# Fitting a nanobody to an archaeal AtuA-like ferredoxin-fold protein

The site on this archaeal AtuA-like ferredoxin-fold domain-containing protein poses a problem of mixed chemistry. Its helices and loops interleave nonpolar side chains with charges and exposed backbone, so a binder must cover greasy surface while compensating the polar groups it strips of water. All structures and changes in binding described here come from prediction, not measurement.

Target sequence: MREWPQPTTVGELAHARSGDKGDRVNIGVIATDEAAFERLGEQLTAARVAAHFEGLIDGDVTRYRLENIHAFNFVGTQALDGGGQVSLRYDTQGKTYAALLLACELPATTDH

Starting nanobody: EVQLVESGGRLVRTGGSLRLSCAASGFTFNPYFMGWFRQAPGKEREVVAAIIWKNNSTWHADFVKGRFTISRDNAKNTVYLQMNSLKPEDTAVYYCAAIGRPSGRRRQYYWGQGTQVTVSS

The two are predicted to dock like this:
Amino acid sequence: MREWPQPTTVGELAHARSGDKGDRVNIGVIATDEAAFERLGEQLTAARVAAHFEGLIDGDVTRYRLENIHAFNFVGTQALDGGGQVSLRYDTQGKTYAALLLACELPATTDH
Amino acid sequence: EVQLVESGGRLVRTGGSLRLSCAASGFTFNPYFMGWFRQAPGKEREVVAAIIWKNNSTWHADFVKGRFTISRDNAKNTVYLQMNSLKPEDTAVYYCAAIGRPSGRRRQYYWGQGTQVTVSS
Repeated sequence: MREWPQPTTVGELAHARSGDKGDRVNIGVIATDEAAFERLGEQLTAARVAAHFEGLIDGDVTRYRLENIHAFNFVGTQALDGGGQVSLRYDTQGKTYAALLLACELPATTDH
Repeated sequence: EVQLVESGGRLVRTGGSLRLSCAASGFTFNPYFMGWFRQAPGKEREVVAAIIWKNNSTWHADFVKGRFTISRDNAKNTVYLQMNSLKPEDTAVYYCAAIGRPSGRRRQYYWGQGTQVTVSS
């Protein structure tokens, strides 16, 4: 039975890294343990990630599941339109997506 | 044009508190995100805290969790960083950043000039 009696954030369940190339972003999410992996598998769907990044990722979000390392990789398209005023020596746009994903809230499930 | 102006950085003692402000101007629409980064000498710039403008979701790095709080003033396109229990390792230049789409279709990062925070022992 999959019950999660308390809400949480992705950051409580995982570490994340992200990077970008062109207008694509990759966000790797590595669960802290098997229970976290199961919860993320059920709750951190591509649809939830797409909703979380509305306005920041305009294209599709695809989730890849990496069972052997208890991880997920999310690929979003139409995410970044290039540099802008940011120094070319700093890859802070990629770091931002991971930080923002860790703030994504996952609801409690409560059965009676 | 789009400008981000940080203020509030100064010298404070260990254990002290400080509030940084970042005022955004020149956006013709709300930004998608605003946040705080910092860079200590010889180190890479790192994200400290962020807020997603649409729904006020906030995130804080583990190294500041419980001590720093990001917040915003919707009416002013302004974000704040309340910094409590300051430590010498918090010494850095603090930068405000935003993602917006001021013209055309491209999303872009915008950066402020930075404000120096120095925490003495």

Numbering is sequential along each chain and follows no antibody scheme. All mutations are in the binder, and each candidate is built from and compared with the best design so far, called the reference.

## 1. p.Tyr32Phe

With p.Tyr32Phe in CDR1, predicted binding is on par with the reference. Either ring rests on target Gly55 and Leu56, suggesting that the hydroxyl contributes little here. The reference is unchanged.

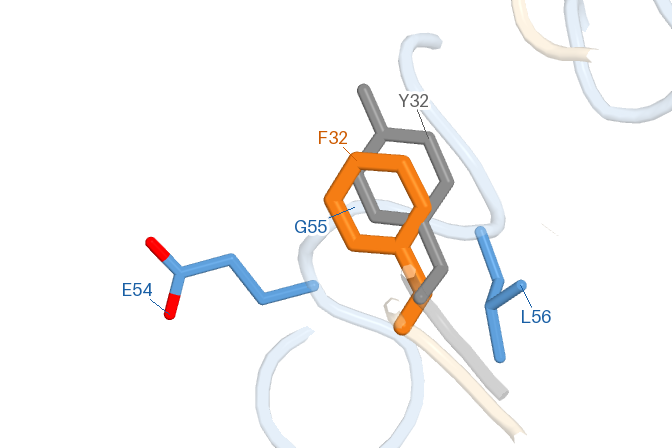
The p.Tyr32Phe site, with the old side chain gray, the new one orange, and target Glu54, Gly55 and Leu56 blue. In every panel, a dashed line is a polar contact in that particular model; some don't hold up in repeat predictions, and the text doesn't count them.

## 2. p.Tyr32Phe and p.Phe33Gly

The computed effect of p.Tyr32Phe with p.Phe33Gly is favorable. Binder position 33 gives up its packing on target Thr96 and Leu100, while Phe32 now lies against target His52, Phe53, Leu56 and Leu100. Since p.Tyr32Phe alone is neutral, removing the neighboring ring plausibly lets Phe32 settle into this largely nonpolar patch. Both mutations are kept.

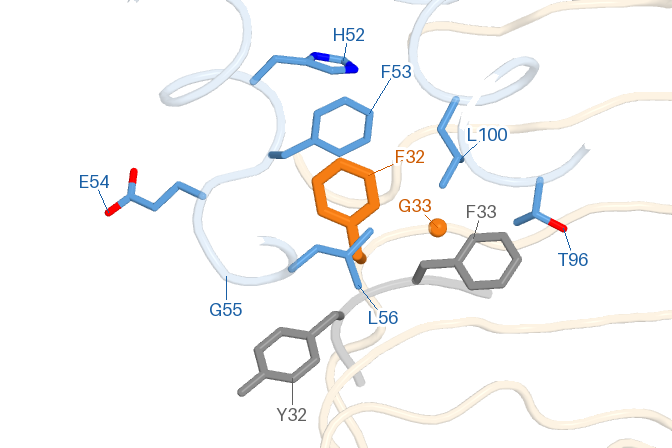
Mutations p.Tyr32Phe and p.Phe33Gly with target His52, Phe53, Leu56, Thr96 and Leu100.

## 3. p.Arg101Phe and p.Arg107Ile

Evaluated together, p.Arg101Phe and p.Arg107Ile greatly hurt predicted binding. In the reference, both CDR3 arginines form salt bridges with target Asp58, and Arg107 also hydrogen-bonds to the target backbone at Leu56, Gln78 and Ala79. Nonpolar replacements can do neither, a possible cause, although the candidate yields no reliable pose to inspect. It is discarded.

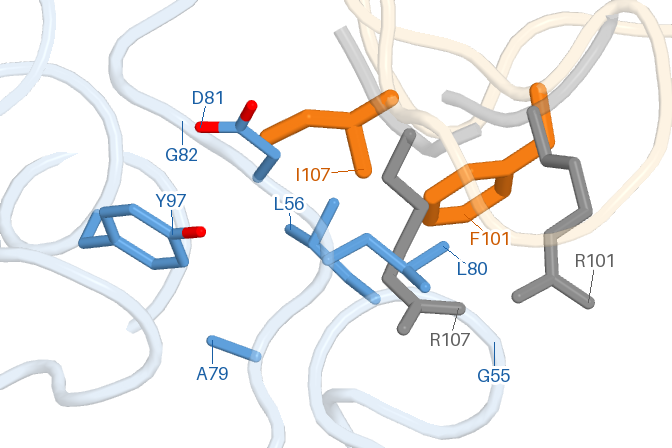
Mutations p.Arg101Phe and p.Arg107Ile with target Gly55, Leu56, Ala79 and Asp81.

## 4. p.Arg106Glu, p.Arg107Val and p.Tyr109Glu

The candidate carrying p.Arg106Glu, p.Arg107Val and p.Tyr109Glu is expected to bind more tightly. Binder Glu106 stays against target Asp81 without the former salt bridge, and Val107 forgoes arginine's polar bonds while packing against target Leu56 and Ala79. Where binder Tyr109 lies on target Gln93 and Thr96, glutamate hydrogen-bonds to the target backbone from Gly94 to Thr96 and to the Thr96 hydroxyl. The pose also shifts, and no single mutation can be credited. All are carried forward.

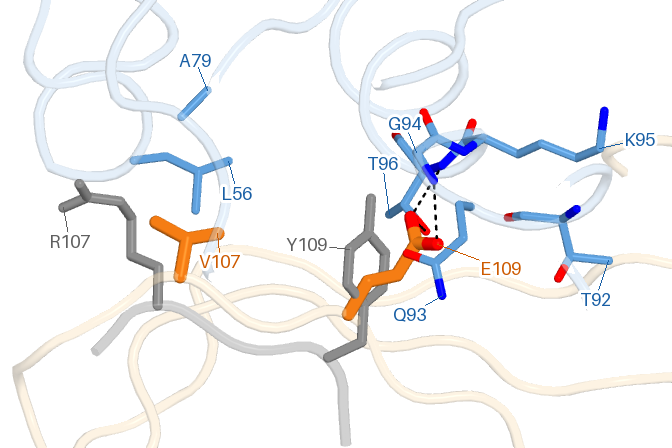
Mutations p.Arg107Val and p.Tyr109Glu with target Leu56, Ala79 and Thr92 through Thr96.

## 5. p.Ser57Ala and p.Glu106Arg

The modelled effect of p.Ser57Ala with p.Glu106Arg is detrimental. Ser57 in CDR2 grazes target Ala103 and Glu105, whereas alanine grazes only Ala103. Binder position 106 meets target Asp81 either way. These contacts do not explain the loss, and the reference stands.

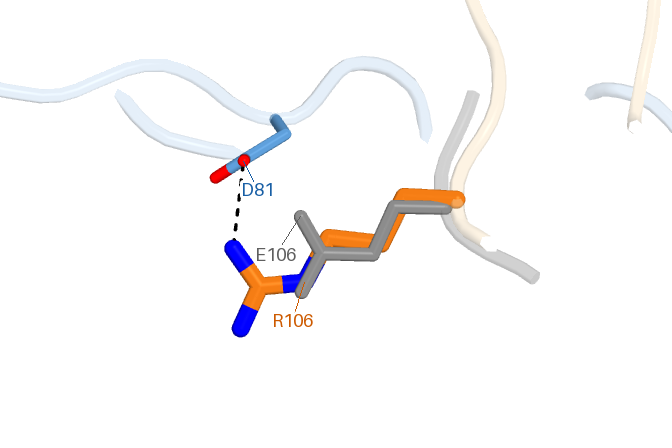
Mutation p.Glu106Arg beside target Asp81.

## 6. p.Val107Leu

Evaluated alone, p.Val107Leu hurts predicted binding. Leucine retains valine's contacts with target Leu56 and Ala79, reaches target Leu80, and adds a backbone hydrogen bond to target Asp81. Extra contacts evidently guarantee no gain, and the cause of the loss is unclear. Valine stays.

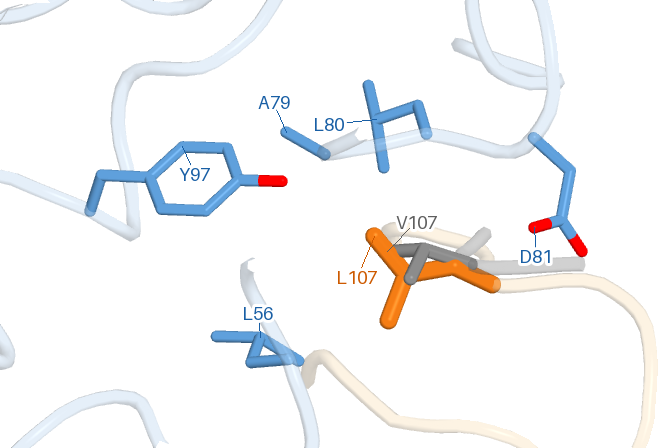
Mutation p.Val107Leu among target Leu56, Ala79, Leu80 and Asp81.

## 7. p.Val107Tyr and p.Gln108Gly

With p.Val107Tyr and p.Gln108Gly, binding is predicted to be looser. Tyrosine keeps valine's contact with target Leu56 but not Ala79, and binder position 108 has no stable partner before or after. Binder Arg101 loses its salt bridge to target Asp58, perhaps because the bulky ring or flexible glycine disturbs CDR3. Neither mutation is retained.

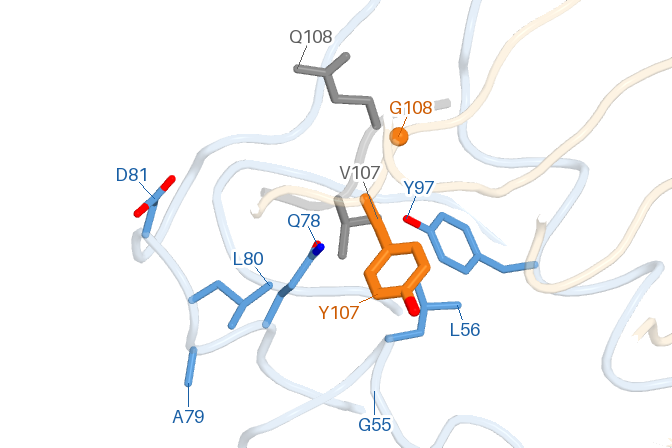
Mutations p.Val107Tyr and p.Gln108Gly with target Leu56, Gln78, Ala79 and Asp81.

## 8. p.Glu109Leu

The computed effect of p.Glu109Leu is favorable. This CDR3 position exchanges hydrogen bonds with target Gly94 through Thr96 for packing against target Thr92 and Gln93, while framework Glu44 gains a salt bridge to target Lys95 but also nears the like-charged target Asp91. The hydrogen bonds of Glu109 may not have repaid the cost of dehydrating its charge. Leucine enters the reference.

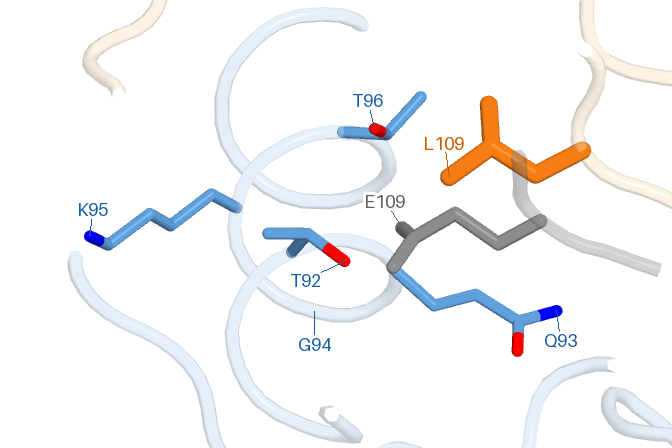
Mutation p.Glu109Leu beside target Thr92 through Thr96.

## 9. p.Ile52Val

On evaluation, p.Ile52Val in CDR2 helps predicted binding. Isoleucine touches target His52, Leu100 and Ala103, whereas valine keeps only His52. Binder Ser57 meanwhile switches its hydrogen bond from target Glu105 to the backbone of target Ala103, so the smaller side chain may let CDR2 seat more comfortably. The mutation is kept.

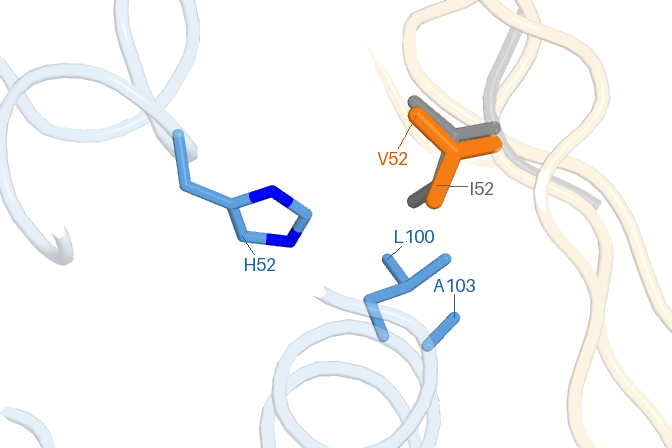
Mutation p.Ile52Val with target His52, Leu100 and Ala103.

## 10. p.Ala50Tyr

The p.Ala50Tyr candidate is expected to bind far more loosely. Ala50 in CDR2 sits directly against target Ala99, probably leaving no room for a phenol ring, though the mutant cannot be placed with confidence. Alanine remains.

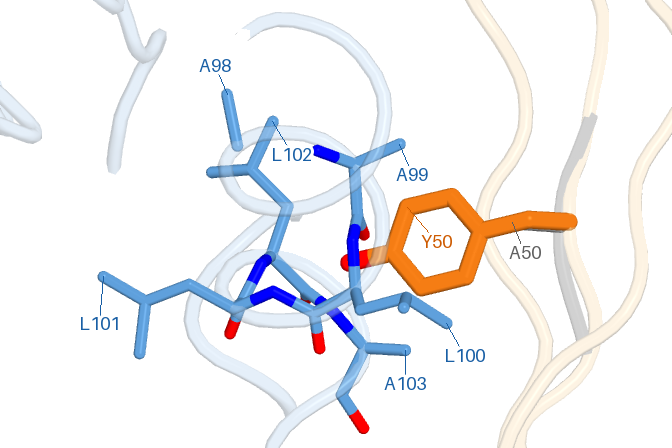
Mutation p.Ala50Tyr laid onto the earlier design's pose, with target Ala98 through Ala103.

## 11. p.Phe32Tyr and p.Arg101Val

The modelled effect of p.Phe32Tyr with p.Arg101Val is detrimental. Binder Tyr32 preserves most of the ring's packing and hydrogen-bonds to the backbone of target His52. Binder Val101 merely rests on target Leu56, losing arginine's salt bridge to target Asp58 and its bonds to the target backbone at Leu56 and Gln78. That loss is a plausible cause, but the mutations are not separated. Both are dropped.

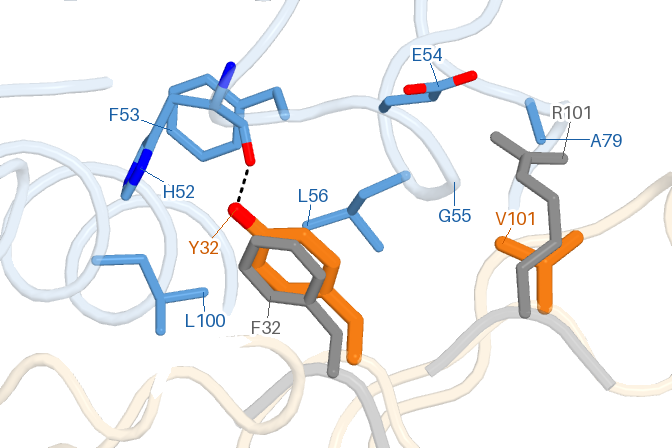
Mutations p.Phe32Tyr and p.Arg101Val with target His52, Phe53, Leu56 and Leu100.

## 12. p.Val107Pro and p.Leu109Trp

Assessed jointly, p.Val107Pro and p.Leu109Trp hurt predicted binding. Proline adds target Ala79 to the existing Leu56 contact. Tryptophan leaves target Thr92, lies against target Leu80, Gln93 and Tyr97, and hydrogen-bonds to target Thr96. Either proline's rigidity or tryptophan's bulk could strain CDR3, and the reference stands.

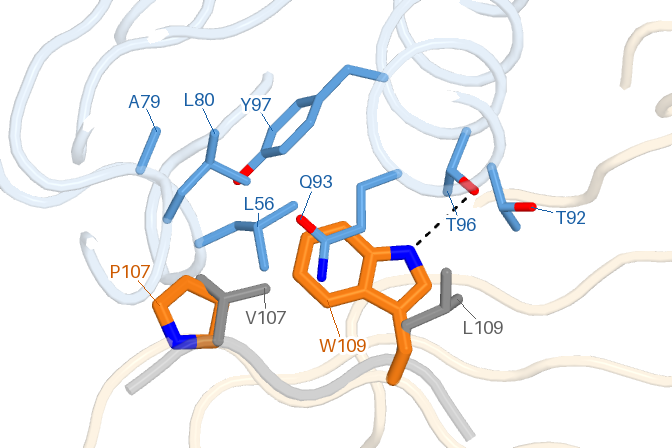
Mutations p.Val107Pro and p.Leu109Trp with target Leu56, Ala79, Gln93 and Tyr97.

## 13. p.Thr58Tyr and p.Val107Leu

With p.Thr58Tyr and p.Val107Leu, predicted binding is far looser. Position 58 in CDR2 only brushes target Ala103 in either form. Binder Leu107 reaches target Leu88 as well as Leu56, while binder Leu109 loses target Thr92 and Gln93. Leucine at 107 is also unfavorable in candidate 6, but the tyrosine's share is unknown. Neither is kept.

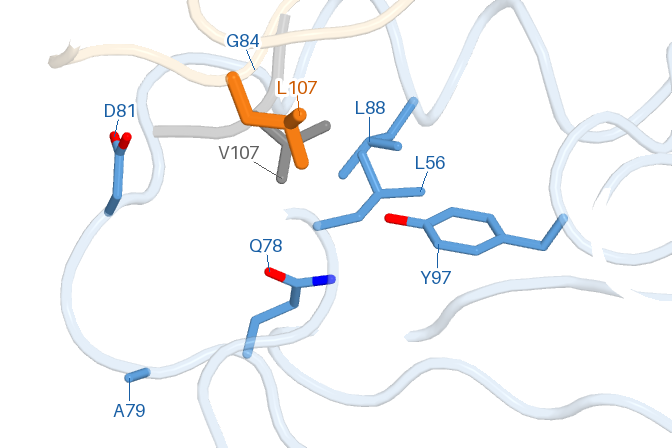
Mutation p.Val107Leu with target Leu56, Ala79, Asp81 and Leu88.

## 14. p.Glu106Arg

The computed effect of p.Glu106Arg is neutral. Arginine keeps the contact with target Asp81 and adds target Gly82, without forming a salt bridge. This indifference to charge points toward p.Ser57Ala as the liability in candidate 5, although the background differs. Glutamate stays.

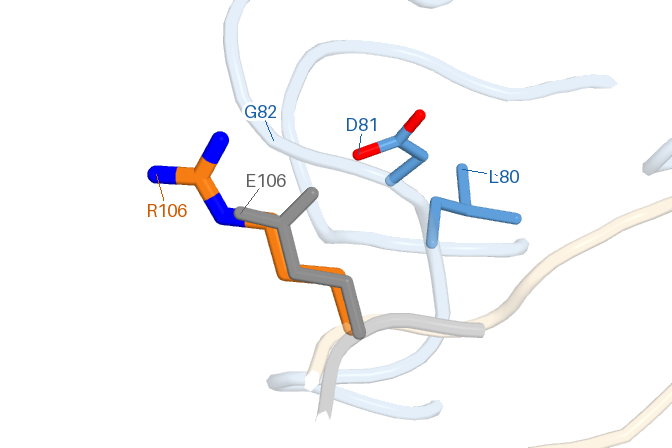
Mutation p.Glu106Arg beside target Leu80, Asp81 and Gly82.

## 15. p.Arg101Leu and p.Leu109Tyr

Evaluated as a pair, p.Arg101Leu and p.Leu109Tyr severely hurt predicted binding. Binder Leu101 touches only target Gly55, forfeiting the salt bridge to target Asp58 and the nearby backbone hydrogen bonds. Binder Tyr109 meets target Gln93 and Thr96 instead of Thr92 and Gln93. Removal of Arg101 again accompanies a loss, though never in isolation. The candidate is set aside.

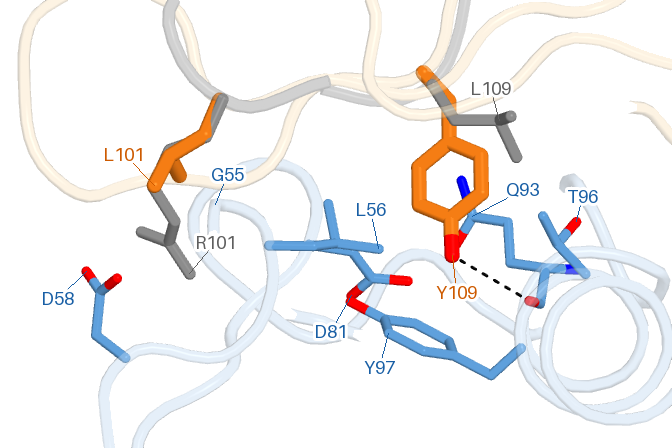
Mutations p.Arg101Leu and p.Leu109Tyr with target Gly55, Asp58, Gln93 and Thr96.

## 16. p.Glu106Arg and p.Val107Arg

With p.Glu106Arg and p.Val107Arg, binding is expected to match the reference. Where valine touches only target Leu56, binder Arg107 forms salt bridges with target Asp58 and Asp81 and bonds to the target backbone at Leu56, Gln78 and Ala79. Dehydration costs and hydrogen bonds lost elsewhere, including that from binder Arg101 to target Leu56, may offset these gains. The reference is unchanged.

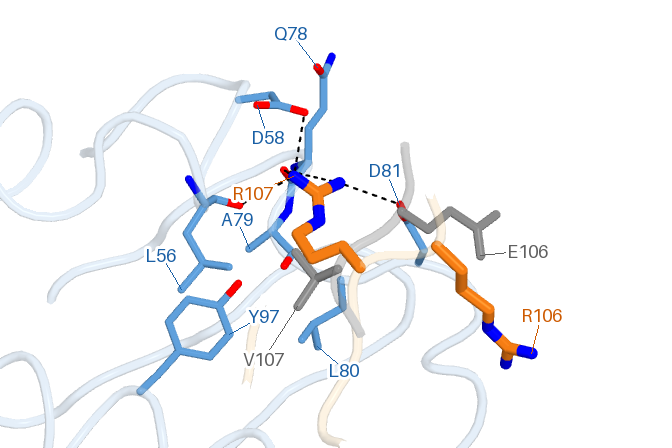
Mutations p.Glu106Arg and p.Val107Arg with target Leu56, Asp58, Gln78, Ala79 and Asp81.

## The resulting design and the target's preferences

The best design is candidate 9, which is predicted to bind far better than the start. It carries p.Tyr32Phe, p.Phe33Gly, p.Ile52Val, p.Arg106Glu, p.Arg107Val and p.Tyr109Leu.

Final nanobody: EVQLVESGGRLVRTGGSLRLSCAASGFTFNPFGMGWFRQAPGKEREVVAAIVWKNNSTWHADFVKGRFTISRDNAKNTVYLQMNSLKPEDTAVYYCAAIGRPSGREVQLYWGQGTQVTVSS

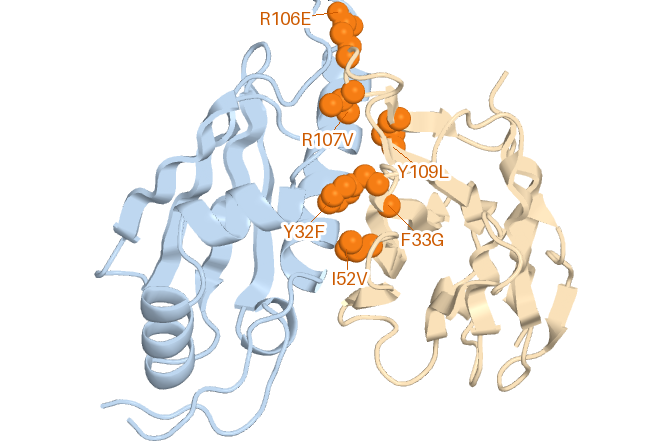
The final complex, with the target pale blue, the binder pale orange, and side chains that differ from the start as orange spheres.

The predictions favor a closely fitted nonpolar center. Binder Phe32, with glycine beside it, covers target His52, Phe53, Leu56 and Leu100. In CDR2, small side chains suit positions 50 and 52, while the unvaried Trp59 lies along target Ala99, Leu102 and Ala103. In CDR3, valine suits position 107 against target Leu56, and leucine is preferred to glutamate at 109 against target Thr92 and Gln93.

Around this center, the predictions favor keeping polar partners: binder Arg101 for target Asp58 and nearby backbone, and probably binder Ser57 for the backbone of target Ala103. Framework Glu44 and Lys65, neither of them varied, pair with target Lys95 and Glu12. Binder position 106 accepts either charge, and arginine is tolerated at 107 alongside Arg106. The binder changes to avoid are bulk at 50, leucine at 107 and, on the evidence of combined mutations only, nonpolar replacements for Arg101.